# Fitting an antibody to the protease Prp

The target is the ribosomal processing cysteine protease Prp from Spirochaetota. Its site mixes greasy side chains on helices and strands with asparagines and exposed backbone in loops. The chemical problem is to cover the nonpolar surface without stranding polar groups that water would otherwise satisfy.

Target sequence: MITVMFNVYANGLLNTITISGHAEFDKKGKDIVCAAVSVLIQTFYMTLKQLDGLIVNLIDDKVFSVTIENDFKNYTETLYGICSFLLTGIYLLKKNYPDYIKIINKGVNNGTS

Starting antibody Fv: VH: EVQLVESGGGLVQPGGSLRLSCAASGFIIGSRLIHWVRQAPGKGLEWVASIISYARTISYADSVKGRFTISADTSKNTAYLQMNSLRAEDTAVYYCARVSPKGPGASFDYWGQGTLVTVSS VL: DIQMTQSPSSLSASVGDRVTITCRASQSIGNYLAWYQQKPGKAPKLLIYSASTLQSGVPSRFSGSRSGTDFTLTISSLQPEDFATYYCQQSYGSGTGGITFGQGTKVEIK

Structure prediction before any mutation:
Amino acid sequence: MITVMFNVYANGLLNTITISGHAEFDKKGKDIVCAAVSVLIQTFYMTLKQLDGLIVNLIDDKVFSVTIENDFKNYTETLYGICSFLLTGIYLLKKNYPDYIKIINKGVNNGTS
Amino acid sequence: EVQLVESGGGLVQPGGSLRLSCAASGFIIGSRLIHWVRQAPGKGLEWVASIISYARTISYADSVKGRFTISADTSKNTAYLQMNSLRAEDTAVYYCARVSPKGPGASFDYWGQGTLVTVSS
Amino acid sequence: DIQMTQSPSSLSASVGDRVTITCRASQSIGNYLAWYQQKPGKAPKLLIYSASTLQSGVPSRFSGSRSGTDFTLTISSLQPEDFATYYCQQSYGSGTGGITFGQGTKVEIK
């Protein structure tokens, strides 16, 4: 099972998203659920890195975790689009593969600097 | 131009129900935090509820939990507040408001005109 | 819940006066504080966000500052259009106890 855990800032933008575990939908190398989640989260990270001056922290260890720091510069409109695209994709995968993806929505996490 | 328009207020008896609407224009509601804030006659402002559709994140004030339900229909660009088990203390002007995209906090840069809800026998 | 204690609850002032309104938070809220102006029969209008940042289109006579858990709205030279009720609002608690407002400060003509 893949676990997707996320929280948002008080303004509604994604703060941190963390991916852990394995779907075990199919054999390693053939698992389309793992492949789909991997493409979504890696594309998300790579897209954020194109926004010059935005501070994005990556943890790539036992878990894959992306954090957007709270200095959004002039990118807030763009970030709403990017974050919406990502979570729409994650919820679509949960709808289609409910036994293989767990979503933990931690809600608003403001004030933690 | 960003606009928010509330509707659905009126006179209702205690224990009754009303559904408020917040129609948005000039932005896409599904990717924004929308809040309901109320103001009893002659009183201050009280936060009621919030929704972020894309993140499926909903919050309520303790005073309304279990009685009120916030929702959104992104195809109509409209947020809703379903108010059940209404009490006299729910009498207020109800505003919907959008969170500013500037800064990480929840500051409300656009407000509707408000809709009056009166709960009276 | 995070309580916002606003003072004074009302004040009388003349055009041209310097006006100071304060809010105290019951705990640390960082800079998660906004100030609003509200005129009778109208929705609130955002003046200051992030404790000290002026909202676009708001006159520069308005300013905000922070000292610990104490927040101040200052109007450097009161104008006739500034007679209104002012509210502070914290959003630090929006993830835990919710958003809260101060009780308001009514600024009246002396």
């Amino acid at each position: 099972m893949i676990t997707v855990m996320f929280n948002v800032y008080a303004n509604g933008l994604l703060n941190t998203i963390t991916i852990s575990g394995h779907a075990e939908f199919d054999k390693k190398g053939k698992d389309i659920v793992c492949a789909a989640v991997s493409v979504l989260i890696q594309t998300f990270y790579m897209t954020l890195k194109q926004l010059d001056g935005l501070i994005v922290n990556l943890i790539d260890d036992k878990v894959f975790s992306v954090t957007i720091e709270n200095d959004f510069k002039n990118y807030t409109e763009t970030l709403y689009g990017i974050c919406s695209f990502l979570l729409t994709g994650i919820y679509l995968l949960k709808k289609n593969y409910p036994d293989y993806i767990k979503i933990i929505n931690k809600g608003v996490n403001n004030g933690t600097s | 131009e960003v606009q928010l328009v509330e509707s659905g207020g009126g006179l209702v008896q205690p224990g009754g129900s009303l559904r408020l609407s917040c129609a948005a224009s000039g932005f896409i509601i599904g990717s924004r935090l929308i809040h309901w804030v109320r103001q009893a006659p002659g009183k201050g402002l009280e936060w009621v509820a919030s929704i972020i559709s894309y993140a499926r994140t909903i919050s309520y004030a303790d005073s309304v939990k279990g009685r009120f339900t916030i929702s959104a229909d992104t195809s109509k660009n409209t947020a809703y507040l379903q108010m059940n088990s209404l009490r006299a203390e729910d009498t207020a002007v109800y505003y919907c408001a959008r969170v500013s995209p500037k800064g990480p906090g929840a500051s409300f840069d656009y407000w509707g005109q408000g809709t009056l809800v009166t709960v009276s026998s | 819940d995070i309580q916002m204690t606003q003072s004074p609850s009302s004040l009388s002032a003349s055009v041209g006066d310097r006006v100071t309104i304060t809010c105290r938070a019951s705990q640390s809220i960082g800079n998660y504080l906004a100030w609003y102006q509200q005129k009778p029969g109208k929705a609130p209008k955002l003046l200051i966000y992030s404790a000290s940042t002026l909202q676009s289109g708001v006159p520069s006579r308005f300013s905000g500052s922070r000292s610990g858990t104490d927040f101040t709205l200052t109007i450097s030279s009161l104008q006739p259009e500034d007679f209104a009720t002012y509210y502070c609002q914290q959003s630090y608690g929006s993830g835990t106890g919710g958003i809260t407002f101060g009780q308001g400060t009514k600024v009246e003509i002396k």

All structures and binding effects here are a model's estimates, not measurements. Antibody residues are labelled heavy or light and numbered sequentially along each chain; unlabelled residues are the target's. Each candidate is built on and compared with the reference, the best design so far.

## Heavy loops and the helical face

Q: Would you keep heavy Ser31Ile or drop it?

A: Keep it; predicted binding improves. In CDR-H1, serine only grazes Tyr80, whereas isoleucine rests against both Tyr80 and Ser84. Covering more of this helix probably outweighs small contact losses elsewhere. This becomes the reference.

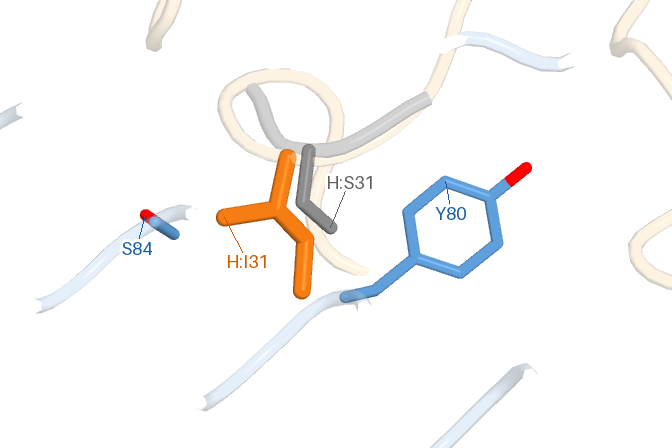
Heavy Ser31Ile beside Tyr80 and Ser84, with the old side chain gray, the new one orange and target residues blue. Each close-up shows one of several predicted models, with close polar atoms joined by dashes; the text counts only contacts that most of the models share.

Q: How is binding affected by heavy Arg32Asn, Ser100Arg and Gly105Lys together?

A: Negatively, in the prediction, so the reference stands. Heavy Arg32 forms a salt bridge with Glu77 and lies against Tyr80; the short, neutral asparagine does neither. The two new CDR-H3 charges hardly reach the target. The lost bridge is a plausible cause, though not isolated.

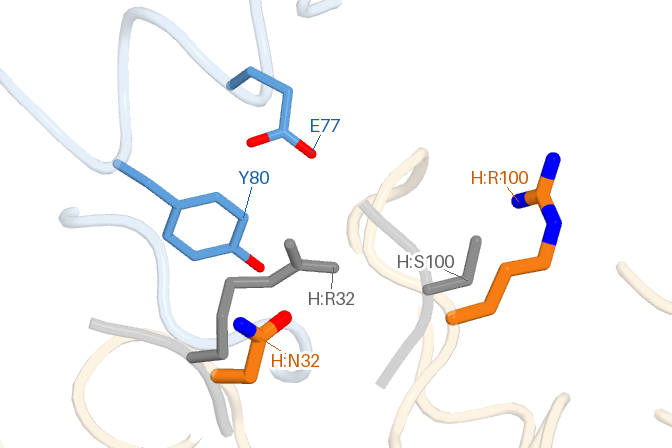
Heavy Arg32Asn and Ser100Arg with Glu77 and Tyr80.

## The strands and neighbouring loops

Q: After heavy Ile52Leu and light Tyr92Phe, does the antibody attach better?

A: Yes, it is predicted to, and both mutations carry forward. In CDR-H2, leucine keeps the Gly12 contact and also reaches the nonpolar Val8. In CDR-L3, phenylalanine stays against Thr112 but loses the packing and backbone hydrogen bond with Asn110. Leucine looks the likelier contributor, but neither is tested alone here.

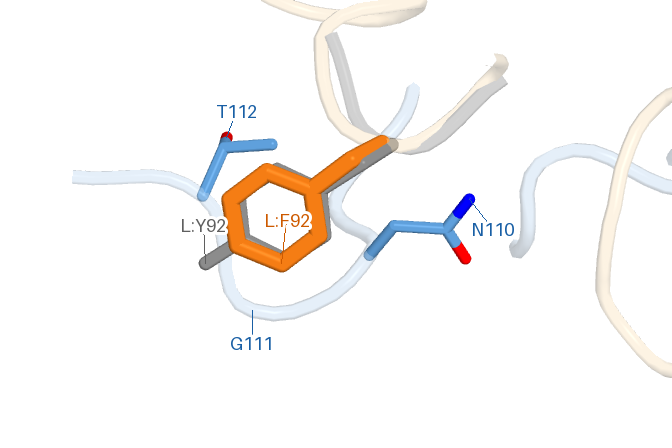
Light Tyr92Phe near Asn110, Gly111 and Thr112.

Q: Heavy Tyr54Gly and Pro104Val with light Tyr32Asn: gain, loss or wash?

A: A large predicted loss; the reference stays. Heavy Tyr54 in CDR-H2 hydrogen-bonds to the Gly12 backbone and packs against Cys83, Ser84 and Leu87, all of which glycine forfeits. Valine in CDR-H3 keeps Asn70 but loses Phe72 and a backbone bond to Asn11. The CDR-L1 asparagine lets go of Asn110. Any of these could contribute.

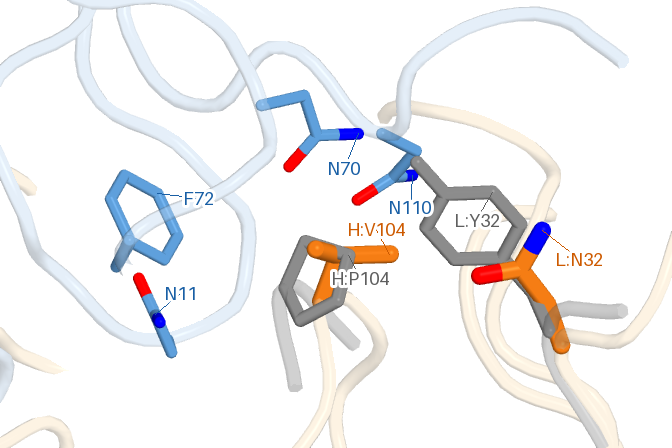
Heavy Pro104Val and light Tyr32Asn with Asn11, Asn70, Phe72 and Asn110.

Q: Compared with the reference, does light Gly93Pro improve binding?

A: No, computed binding is on a par, and glycine stays. It makes no steady contact from CDR-L3, while proline touches Val108 and Asn109 and forms a backbone hydrogen bond with Gly111. These additions along the target's tail bring no evident benefit.

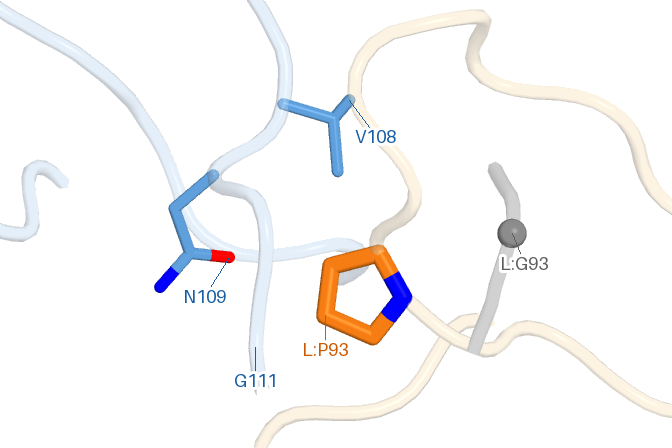
Light Gly93Pro near Val108, Asn109 and Gly111, with the old binder overlaid on the new pose.

Q: Would you keep or drop heavy Leu33Val?

A: Keep it as the new reference; modelled binding improves. Both residues press on Asn11 from CDR-H1, and heavy Ala106 loses its contact with Ala10. The shorter side chain may fit more comfortably, but the contacts do not explain the gain.

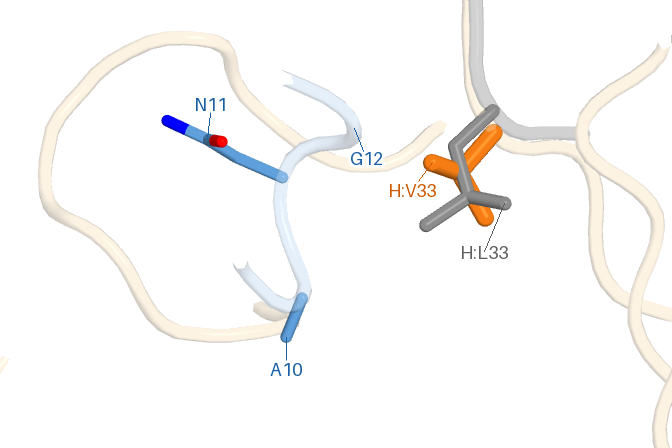
Heavy Leu33Val beside Ala10, Asn11 and Gly12.

Q: What do heavy Ser53Val, Thr57Val and Pro104Phe together do to binding?

A: They raise it in the prediction, and all three join the reference. Heavy position 53 has no steady contact either way. Heavy Val57, lacking threonine's hydroxyl, trades a hydrogen bond to Asn105 for packing on Gly107. Heavy Phe104 only brushes Asn70, giving up proline's packing there and on Tyr9, plus backbone bonds to Ala10 and Asn11. Heavy Pro101 gains packing on Thr76, but the improvement has no clear source.

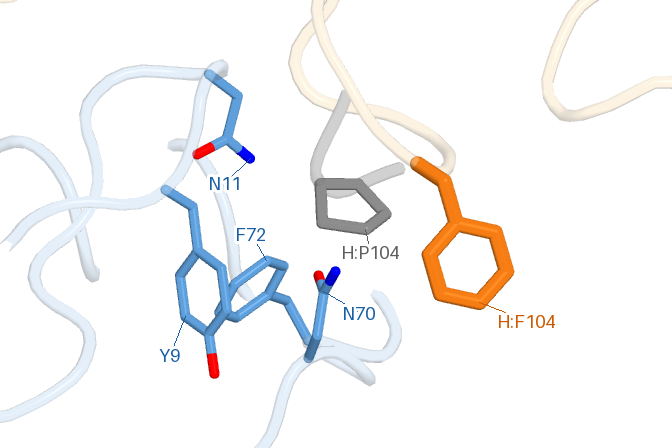
Heavy Pro104Phe with Tyr9, Asn11, Asn70 and Phe72.

## CDR-H2 between helix and strand

Q: With heavy Tyr54Gln and light Tyr32Met, does the antibody hold on better?

A: No, it is expected to hold far less well, so neither is kept. Glutamine hydrogen-bonds to Ser84 and still touches Leu87, but loses Cys83 and the bond to Gly12. Methionine packs against Asn110 and Thr112 but cannot supply tyrosine's hydrogen bonds to the Asn110 and Gly111 backbone. Either missing tyrosine could matter.

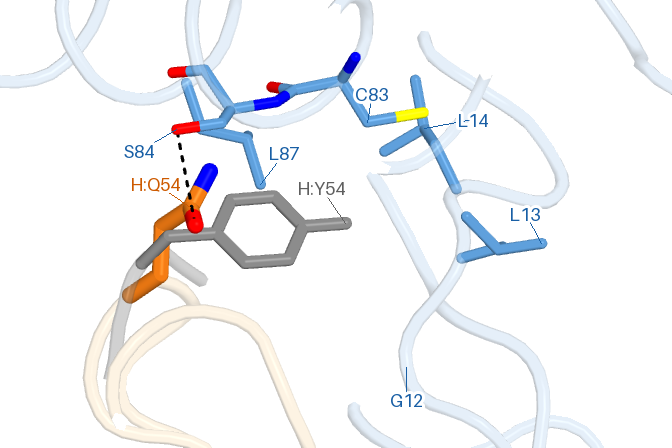
Heavy Tyr54Gln among Gly12, Leu13, Leu14, Cys83, Ser84 and Leu87.

Q: Is heavy Ala55Ile a gain, a loss or a wash?

A: A large computed loss, so alanine stays. Isoleucine keeps the backbone bond to Asn105 and adds packing on Phe6. However, heavy Tyr54 loses Gly12 and Cys83, and heavy Arg56 loses Tyr91. The extra bulk seems to dislodge its neighbours.

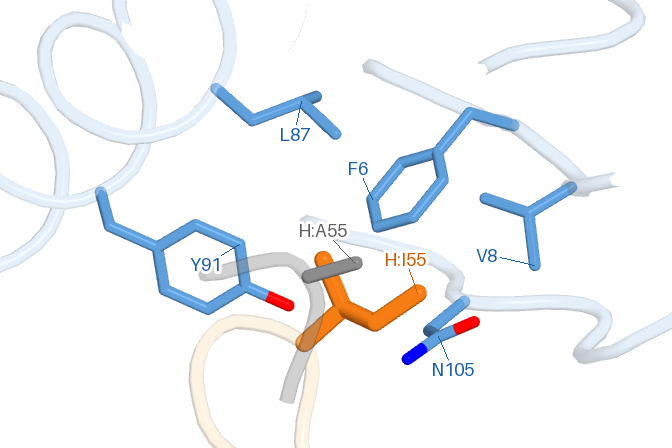
Heavy Ala55Ile with Phe6, Val8, Leu87, Tyr91 and Asn105.

## The CDR3 loops

Q: Does light Phe92Tyr bind better than the reference?

A: No, predicted binding is comparable, and phenylalanine stays. In the current reference it packs on Asn110; tyrosine replaces that contact with a hydrogen bond from its own backbone. The hydroxyl appears to add little.

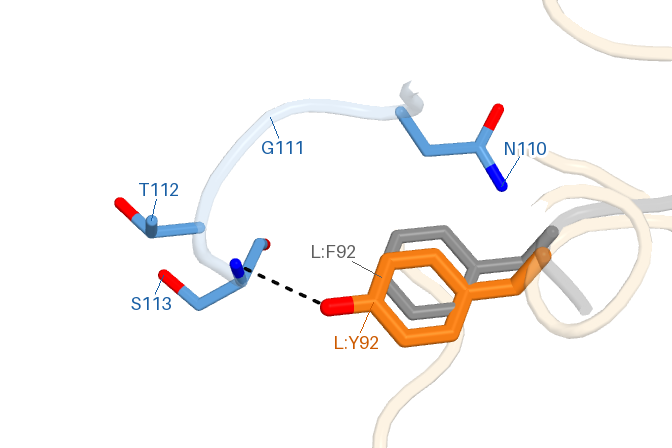
Light Phe92Tyr beside Asn110, Gly111, Thr112 and Ser113.

Q: Should heavy Pro101Leu be kept or dropped?

A: Drop it; modelled binding suffers badly. Like proline, leucine packs on Thr76 and Tyr80 and bonds to Asn11 through its backbone. Yet the salt bridge from heavy Arg32 to Glu77 disappears. Proline's compact, rigid ring may shape CDR-H3 in a way that accommodates this pair.

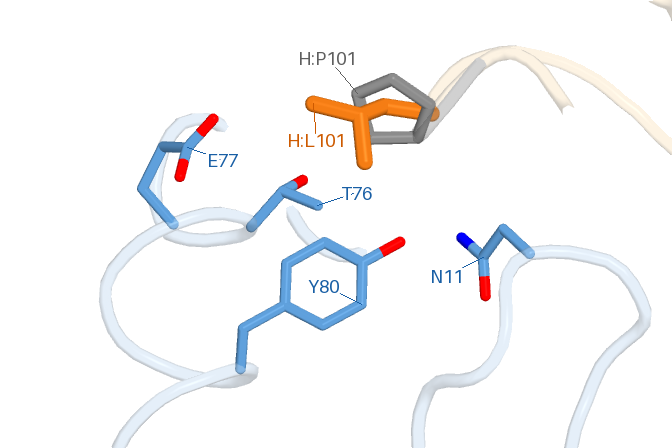
Heavy Pro101Leu with Asn11, Thr76, Glu77 and Tyr80.

Q: How does binding respond to light Phe92Trp?

A: It hardly shifts in the prediction, and the reference is unchanged. Tryptophan keeps the packing on Asn110, adds a backbone bond to it and reaches Thr112. This position seems to accept all three aromatic residues about equally.

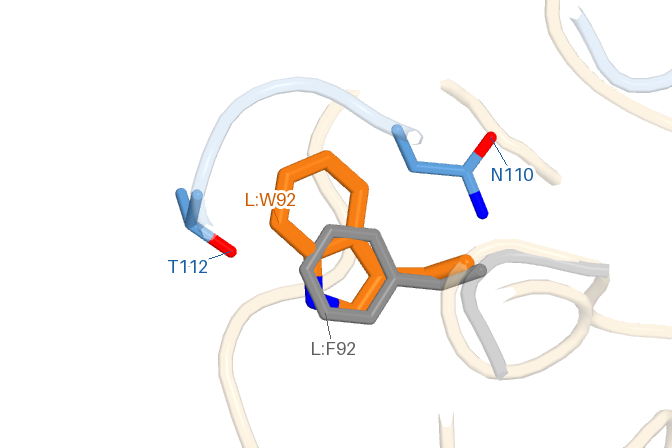
Light Phe92Trp against Asn110 and Thr112.

## Around the Asn11 loop

Q: Does the antibody attach better with heavy Val33Leu, Arg56Gly and Ile58Thr?

A: No, predicted attachment is much weaker, and all are discarded. Leucine only skims the loop where valine packs on Asn11, reversing an earlier favourable mutation. In CDR-H2, glycine keeps the backbone bond to Asn105 but loses arginine's packing on Tyr91. Heavy position 58 makes no steady contact either way. Heavy Pro101 also loses Asn11 and Tyr80, so the cost may be shared.

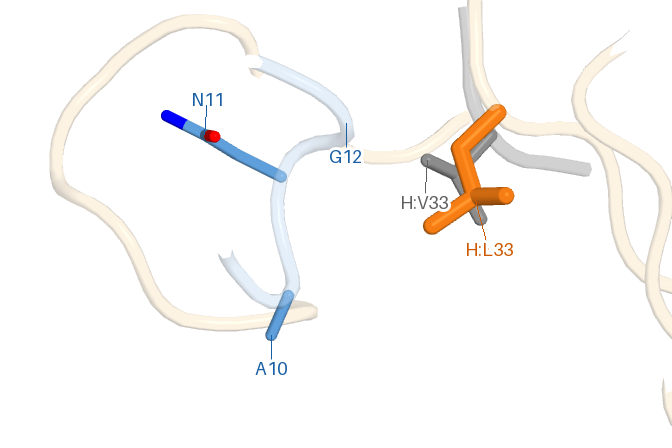
Heavy Val33Leu beside Ala10, Asn11 and Gly12.

Q: Gain, loss or wash for heavy Val57Pro, Val99Ile and Gly103Tyr?

A: A large predicted loss; the reference holds. Beforehand, heavy Val57 rests on Gly107, heavy Val99 on Asn11, and heavy Gly103 grazes Asn70. The candidate yields no reliable pose, so its contacts are unknown. Proline might distort CDR-H2, or larger residues might crowd CDR-H3.

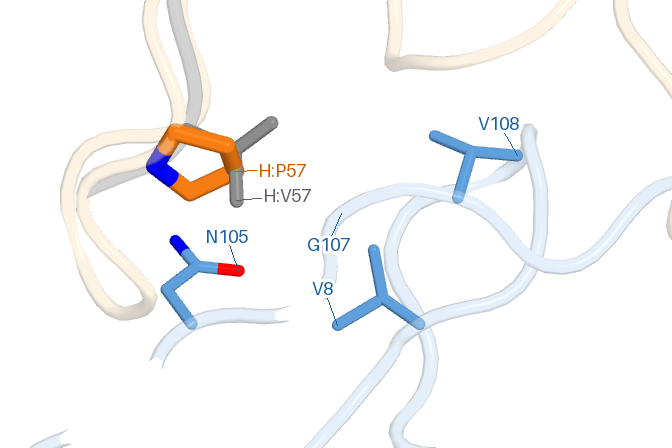
Heavy Val57Pro with Val8, Asn105, Gly107 and Val108.

Q: Set against the reference, does heavy Tyr54His improve binding?

A: No, computed binding declines sharply, and tyrosine stays. Histidine keeps only Ser84, losing Cys83, Leu87 and the Gly12 hydrogen bond. This single mutation suggests that tyrosine's length and hydroxyl let it link helix and loop, consistent with the glycine and glutamine candidates.

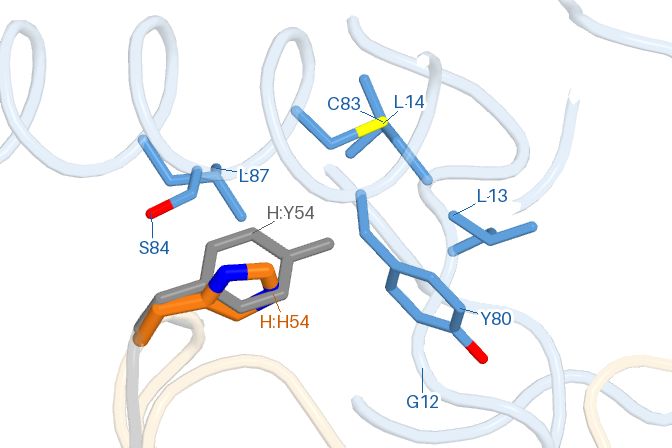
Heavy Tyr54His among Gly12, Leu13, Leu14, Tyr80, Cys83, Ser84 and Leu87.

Q: Would you keep heavy Ile31Lys and Gly103Thr with light Tyr32Glu?

A: Drop them; predicted binding suffers. Lysine touches Ser84 instead of Tyr80, and glutamate loses tyrosine's packing on Asn110 and both bonds to the tail's backbone. Heavy Thr103 and Phe104 gain backbone bonds to Asn11, while heavy Pro101 loses its own. The two new charges may suit these neutral patches poorly, though neither is isolated.

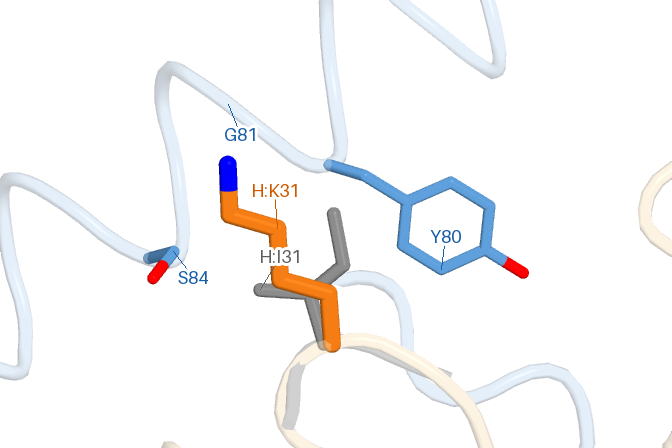
Heavy Ile31Lys near Tyr80, Gly81 and Ser84.

## The whole interface

The best design is the seventh candidate, with a confidently modelled interface and far better predicted binding than the start. It carries heavy Ser31Ile, Leu33Val, Ile52Leu, Ser53Val, Thr57Val and Pro104Phe, plus light Tyr92Phe.

Final sequence: VH: EVQLVESGGGLVQPGGSLRLSCAASGFIIGIRVIHWVRQAPGKGLEWVASILVYARVISYADSVKGRFTISADTSKNTAYLQMNSLRAEDTAVYYCARVSPKGFGASFDYWGQGTLVTVSS VL: DIQMTQSPSSLSASVGDRVTITCRASQSIGNYLAWYQQKPGKAPKLLIYSASTLQSGVPSRFSGSRSGTDFTLTISSLQPEDFATYYCQQSFGSGTGGITFGQGTKVEIK

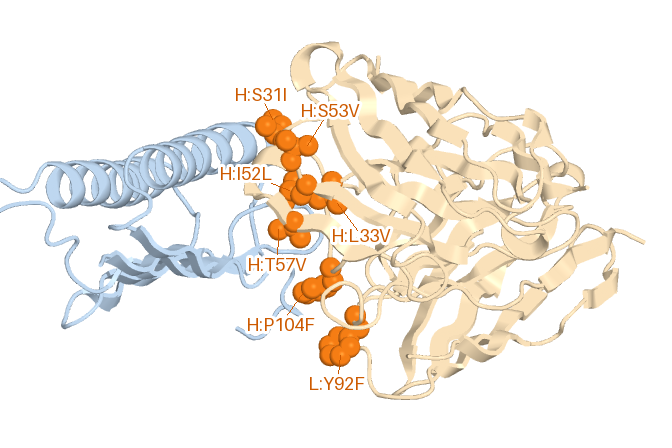
The final complex, with the target pale blue, the binder pale orange and side chains that differ from the start as orange spheres.

The predictions favour tyrosine at heavy 54, linking the Gly12 backbone to Cys83, Ser84 and Leu87, with a small alanine beside it at heavy 55. They favour isoleucine at heavy 31 and proline at heavy 101 against Tyr80, and valine at heavy 33 against Asn11.

Evidence from combined mutations is less certain, but supports arginine at heavy 32 for Glu77, leucine at heavy 52 for Val8, arginine at heavy 56 for Tyr91 and tyrosine at light 32 for the tail's backbone. Light 92 accepts any of the three aromatics tried.

The predictions argue against shortening heavy Tyr54, enlarging heavy Ala55 or disturbing the Glu77 salt bridge. Extra contacts from CDR-L3 to the tail bring no computed gain.